# Minibinder design against a Neisseriaceae thioesterase domain-containing protein

Target, a thioesterase domain-containing protein from Neisseriaceae (possibly a single domain): MTEPVNLVVYEALKNHYVHLPHCKILNLQFEHTIHRSPTLSVGWREDLMGNSSNQVIHGGVITTLVDVASATAVAAHLPEFETLATLDMRIDYLHAATPKQRIYATSDCYRLSGQVAFVHTTCYHDNQIDHPIALGMATFMRTPIPAHLKAYIHKELAL

Starting binder: HDDRVRRLRITNTIRRLDGSDTYRVTVRVTDDDGNEFVFTGLFDERSLFFFFPFYFFFLTLLLLRFSFPFS

Folding the sequences together gives this model.
Amino acid sequence: MTEPVNLVVYEALKNHYVHLPHCKILNLQFEHTIHRSPTLSVGWREDLMGNSSNQVIHGGVITTLVDVASATAVAAHLPEFETLATLDMRIDYLHAATPKQRIYATSDCYRLSGQVAFVHTTCYHDNQIDHPIALGMATFMRTPIPAHLKAYIHKELAL
Amino acid sequence: HDDRVRRLRITNTIRRLDGSDTYRVTVRVTDDDGNEFVFTGLFDERSLFFFFPFYFFFLTLLLLRFSFPFS
Repeated sequence: MTEPVNLVVYEALKNHYVHLPHCKILNLQFEHTIHRSPTLSVGWREDLMGNSSNQVIHGGVITTLVDVASATAVAAHLPEFETLATLDMRIDYLHAATPKQRIYATSDCYRLSGQVAFVHTTCYHDNQIDHPIALGMATFMRTPIPAHLKAYIHKELAL
Repeated sequence: HDDRVRRLRITNTIRRLDGSDTYRVTVRVTDDDGNEFVFTGLFDERSLFFFFPFYFFFLTLLLLRFSFPFS
């Protein structure tokens, strides 16, 4: 119960997600996974997001962080490789992110059914998960790999 | 100086077109000011697999510019 259900699948999906084009543009980082709950982070960037007028990070950065962290949390519960699609996501922005500080997102997949996965995410600075700046709730559709793509996908992800 | 909670909701509807490898995706974004933005596109299986979960959010961000600063 403390390790991902299938570590090979988890490592492949985790590495795939953080190398997606928008994750690379934002320089999203994987920090660690504890009890199937991954933590990802994004650094503050003056030149990309805030236009420096008030140094507040663009809300779309937090939305992206939540989406990736949530998908990674689902991957920790998958017994075999599957594709995931975000169906629904709600984000409550509780407080402005502090300028020049990294934002961390810790996600927990709290229900996995045959077709849908349910995740909640907490965004925070430093070690202050009990003082969140944003909260996310997401659901994902689980989709088996189409048979005609299985060999291609296994080769691309080194499965 | 604004302490109000701000909320964003994103809902995706994904439908496979009958007898094809093509999916119709509708992305709906709603904020707490009553604004709603809807985008619809067609995607093949490979595009959907290699860019999921992000493709729909990235598409939304590209077509919507929004910010929730707490100034």

All structures and effects on binding are a prediction model's presumably reasonable estimates, and none was measured.

Step 1. L8K+F50I changed the binder's first strand, where L8 made a backbone hydrogen bond with target I91, and a loop, where F50 lay against target H16, Y152 and E156. The variant ranked lower than the start, which remained the working design. K8 kept the bond and reached target Y93, while I50 had only a backbone bond to target H16. Losing the ring's packing may have outweighed the gain.

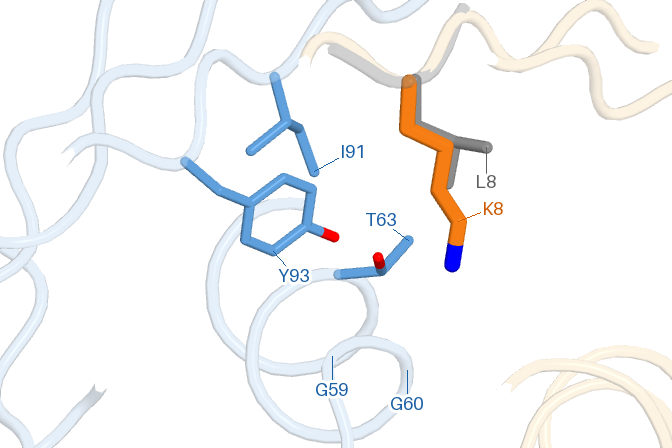
L8K near target I91 and Y93, with the old side chain gray, the new one orange and target residues blue. Each close-up shows one of several predicted models, with close polar atoms joined by dashes; the discussion ignores those that don't recur across predictions.

Step 2. N12T+F50H+F57M+L61I altered F50, strand residue N12 (bonded to target T86 and L87), and helix residues F57 (on target T64) and L61 (on target H58 and G60). The result scored level with the working design and was dropped. In a shifted pose, T12 preserved the strand's bonds, H50 hydrogen-bonded to target Y152, I61 met target G60 and T63, and M57 made only glancing contact. Gains and losses possibly cancelled.

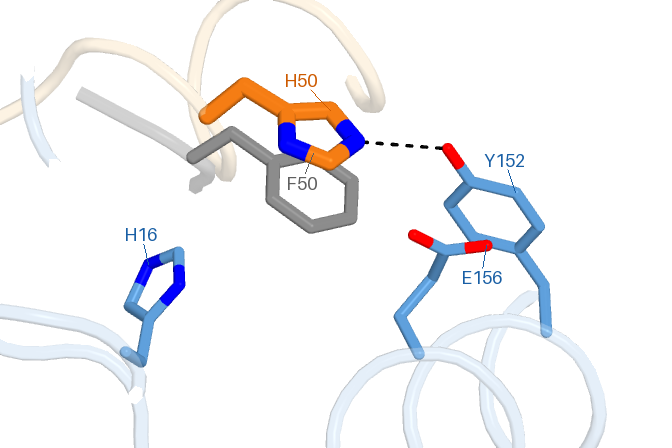
F50H with target H16, Y152 and E156.

Step 3. E45H+F49L replaced loop residues: E45 touched target P146 and bonded to H148, and F49 rested on target T83 and I153. Predicted binding was about unchanged, and neither mutation was kept. H45 bonded to target T83 instead. L49 retained the ring's partners, suggesting that this position did not need an aromatic side chain.

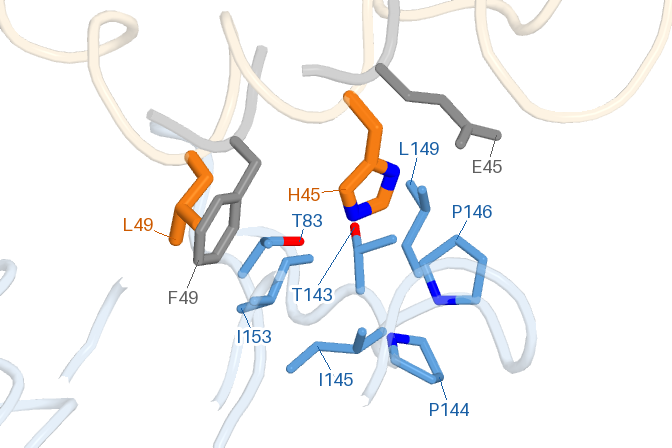
E45H+F49L with target T83, P146, L149 and I153.

Step 4. R7N+R46L+F49Y+P53N changed F49 along with R7 (salt-bridged to target D92), R46 (on target Y152) and P53 (on target D67). The modelled interaction got weaker, so the working design stood. L46 and Y49 kept their predecessors' partners, but N7 lost the salt bridge and N53 had no stable contact. Either loss could have been responsible.

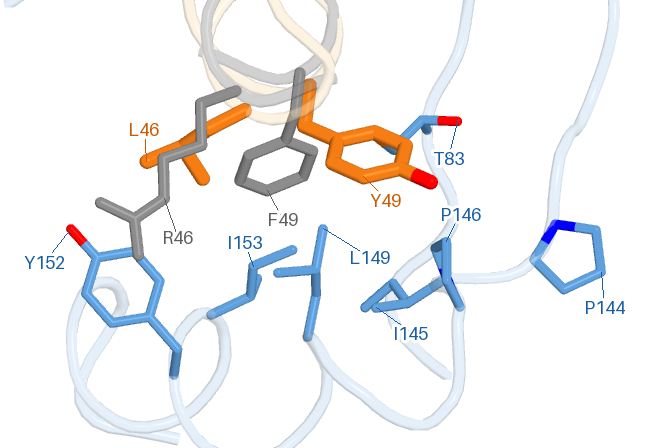
R46L+F49Y with target T83, P146, Y152 and I153.

Step 5. L8I+P53D+F66G+F70M covered L8, P53 and the binder's tail, where F66 grazed target H58 and F70 lay along target Y93 to A96. The variant ranked about equal and was set aside. I8 added packing against target T63 and Y93, D53 bonded to target T86, and the G66 backbone bonded to target H58. These gains may have been offset because M70 disengaged and D53 sat near the similarly negative target D67.

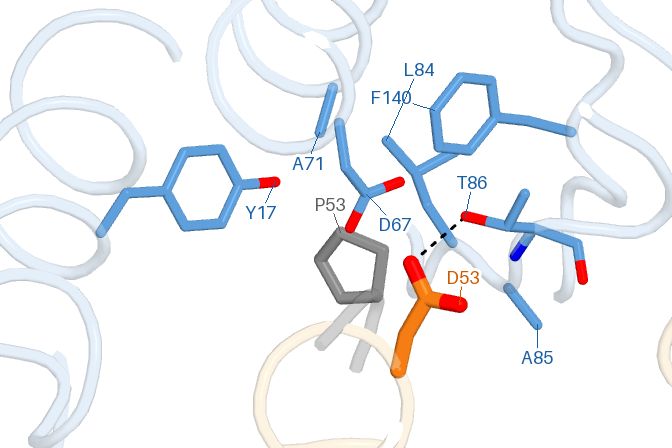
P53D with target D67, A85 and T86.

Step 6. R9E+R46K reversed the charge of strand residue R9, which salt-bridged to target D88, and shortened R46 beside target Y152. The pair scored about the same and was not retained. The pose moved, E9 lay against target R90 without the bridge, and K46 additionally reached target L149. The bridge therefore seemed dispensable.

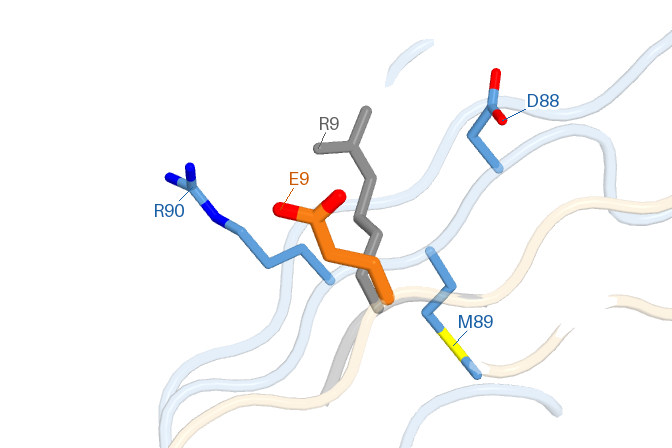
R9E with target D88, M89 and R90.

Step 7. R6Y+Y55S+L59I+F70Y changed R6, whose backbone paired with target Y93, the tail's F70, and helix residues Y55 and L59, which lacked stable target contacts. This variant was predicted to bind better and became the working design. Y6 added packing against target Y93, while Y70 kept the old ring's contacts and gained hydrogen bonds to target N54 and the L94 backbone. S55 stayed clear and I59 only brushed target D67, so the tyrosines were the likelier contributors, though neither was tested alone.

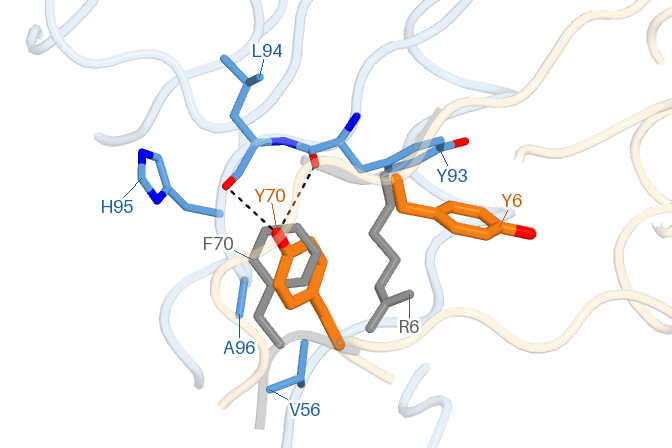
R6Y+F70Y with target Y93, L94, H95 and A96.

Step 8. Y6V+R46Y removed the ring lying on target Y93 and replaced the arginine on target Y152. It scored below the working design and was discarded. Y46 gained a hydrogen bond to target Y152, but V6 kept only its backbone bond, and binder Y70 also left target Y93. Thinner packing around that target ring plausibly explained the drop.

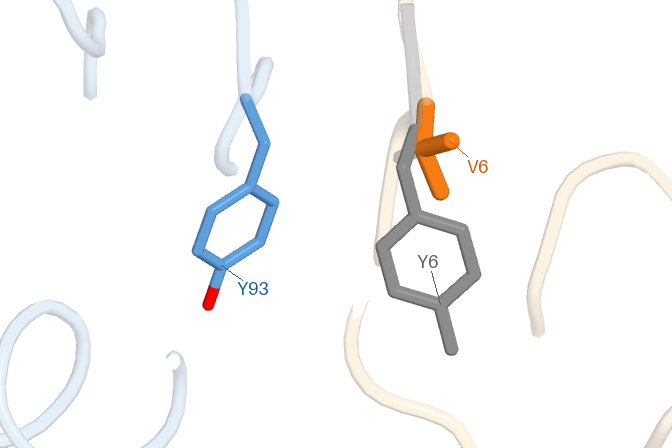
Y6V with target Y93.

Step 9. T11I+R46V changed strand residue T11, in light contact with target L87 and D88, and again R46. The modelled interaction held roughly steady, leaving the working design in place. I11 remained peripheral and V46 touched target L149 and Y152, suggesting that binder position 46 supplied nonpolar contact and needed no charge.

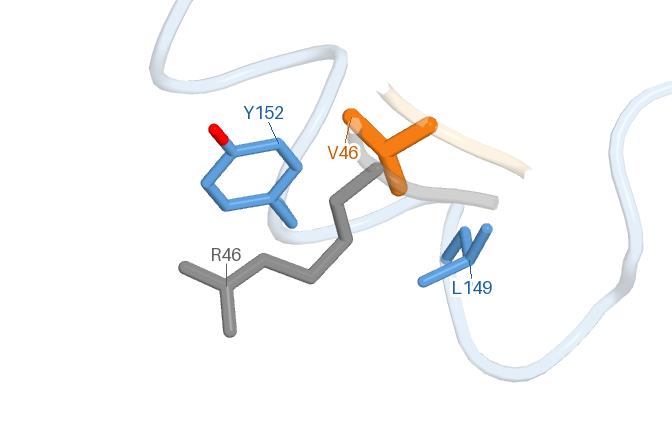
R46V with target L149 and Y152.

Step 10. F49P+F54V replaced loop residue F49, on target T83 and I153, and helix residue F54, by then without a lasting contact. The pair ranked higher and was carried forward. The binder settled differently, with P49 against target F81 and I153, V54 against target D67 and T86, and F50 exchanging target Y152 for I153 and L157. The smaller residues may have let the loop fit this largely hydrophobic patch more closely, even as binder R9 lost its salt bridge.

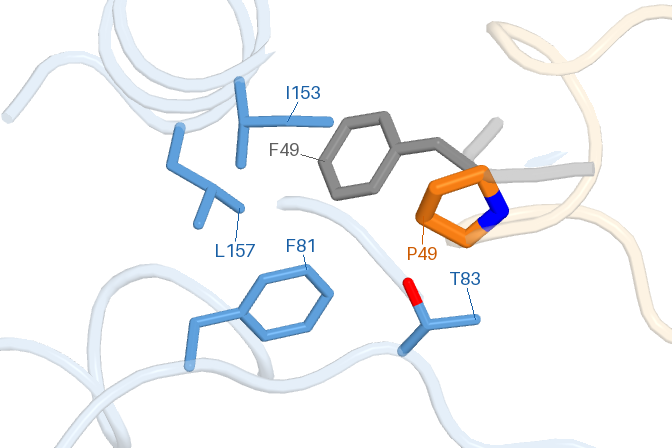
F49P with target F81, T83, I153 and L157.

Step 11. L8V+F43V trimmed L8, then bonded to target I91 and touching Y93, and third-strand residue F43, which had no regular target partner. The modelled interaction got stronger, and both mutations joined the working design. V8 made the same contacts as leucine and V43 gained none, so the contacts did not explain the improvement.

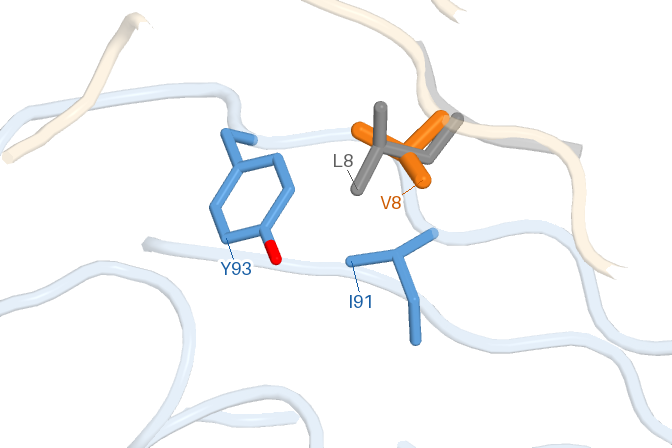
L8V with target I91 and Y93.

Step 12. Y6W+F50N+F52W+F68H changed four aromatic residues. Y6 lay on target Y93, F50 on target H16, F81, I153, E156 and L157, and F52 among target Y17, L20, H22, D67, V68 and A71, while F68 skimmed target H58. The variant scored far below the working design and was dropped. W6 held its contacts and H68 stayed marginal, but in the altered pose N50 touched only target L20 and W52 moved to target T83 and L84. Asparagine was probably too small and polar for its site, and tryptophan too bulky for its pocket.

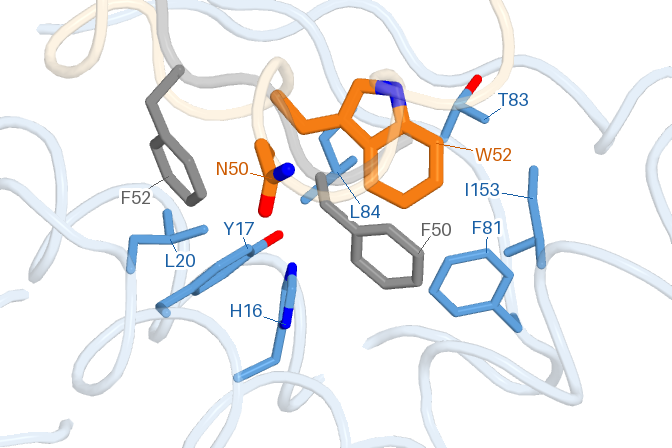
F50N+F52W near target L20, F81, T83 and L84, with the old binder laid onto the new pose.

Step 13. N12V+S71N replaced N12, hydrogen-bonded to the target T86 backbone, and terminal S71, which rested on target H58. The pair was predicted to bind worse and was not kept. V12 still paired with target L87 but lacked the side-chain bond that asparagine and threonine could both supply. N71 left target H58 and merely grazed target N51 and N54. Either change may have cost the design.

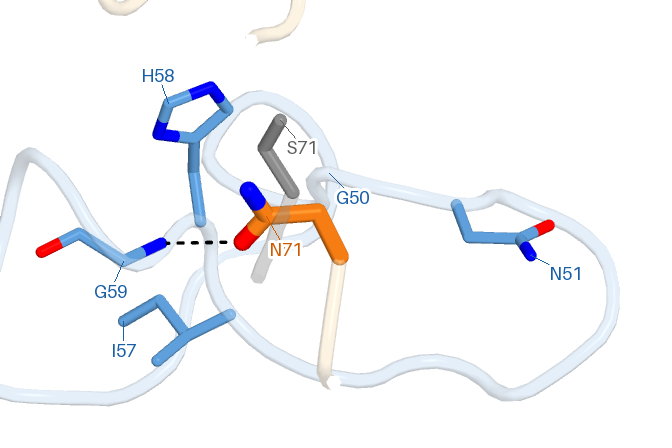
S71N with target N51 and H58.

Step 14. F50L+S71N combined the same terminal mutation with leucine in the F50 site between target H16 and F81. It ranked far lower, and the working design stayed. L50 kept most of the ring's partners but lost target F81, and N71 had no persistent contact. The larger drop than in step 13 suggested that leucine filled the site poorly, although F50L was not isolated.

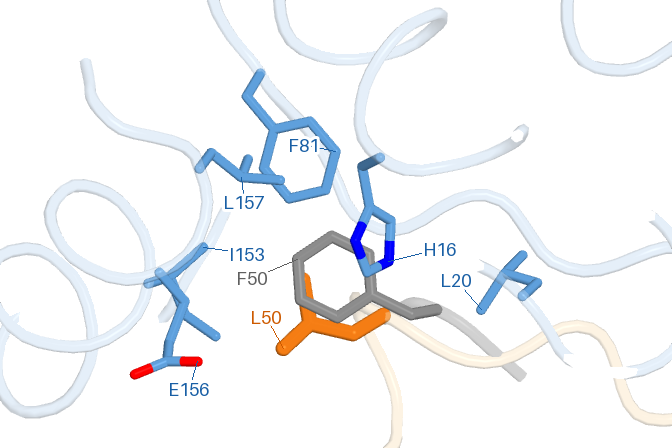
F50L with target H16, F81, I153 and L157.

Step 15. R7F+F50V replaced the arginine bridging to target D92 and shrank F50 further. Predicted binding was much worse, so neither mutation was adopted. F7 lay on target R90 and D92 without a salt bridge, and V50 reached only target H16 and E156. As the pose shifted, binder P49 also lost target F81 and I145. Both the missing charge pair and the looser loop likely mattered.

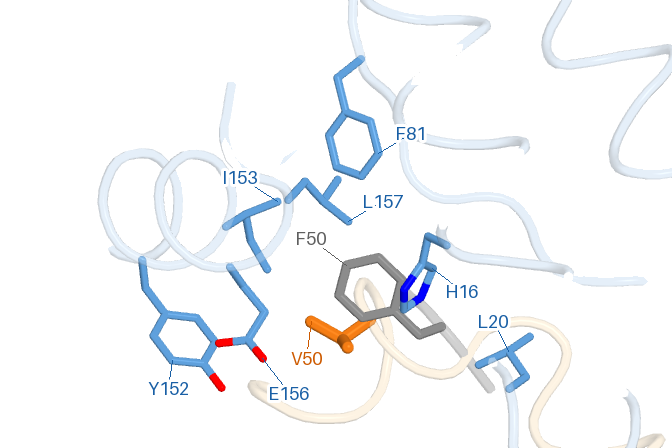
F50V with target H16, F81, I153 and E156.

Step 16. T11Y+F50H+V54N+F58Y changed peripheral T11, F50, and helix residues V54 (on target D67 and T86) and F58 (on target G60 and T63). The modelled interaction became far weaker, and the variant was discarded. The pose moved, Y11 met target D88 and N54 bonded to target H22 and D67, but H50 lost target F81, I153 and L157, and Y58 disengaged. New polar contacts apparently could not replace hydrophobic packing. F50H had been tolerated in step 2, perhaps because F50 had not yet settled into this patch.

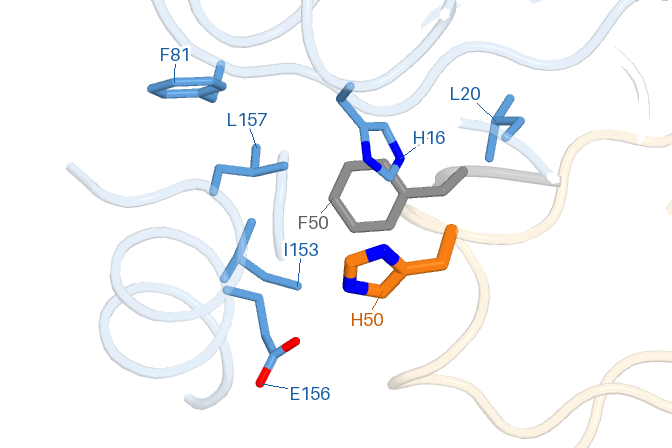
F50H with target H16, F81, I153 and L157.

The best design came from step 11 and carried R6Y+L8V+F43V+F49P+F54V+Y55S+L59I+F70Y. It ranked far higher than the start, with a confidently predicted interface.

Final binder: HDDRVYRVRITNTIRRLDGSDTYRVTVRVTDDDGNEFVFTGLVDERSLPFFFPVSFFFITLLLLRFSFPYS

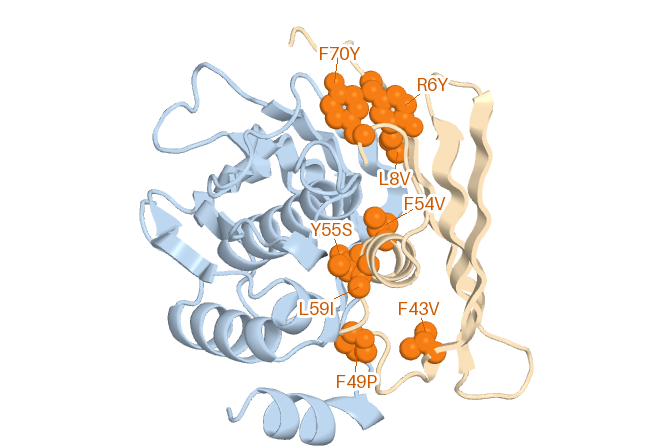
The final complex, with the target pale blue, the binder pale orange and side chains that differ from the start as orange spheres.

The predictions favored a binder strand whose positions 6, 8, 10 and 12 paired with the backbone of target Y93, I91, M89 and L87. Along it, they favored tyrosine at 6 to cover target Y93, arginine at 7 for target D92, valine at 8, and a hydrogen-bonding side chain at 12 for target T86. In the binder's tail, Y70 also covered target Y93, and the small S71 rested on target H58.

In the binder's loop, the preferred combination was proline at 49 and phenylalanine at 50 against target F81 and I153, with phenylalanine at 52 in the pocket around target Y17 and V68. The helix added V54 and S55 near target D67, and hydrophobic F58 and I59 near target T63 and T64. Binder positions 9, 11, 45 and 46 appeared more tolerant. Although mutations always came in groups, the predictions argued most strongly against smaller or polar residues at 50 in this pose, and also against extra bulk at 52, loss of charge at 7 and asparagine at 71.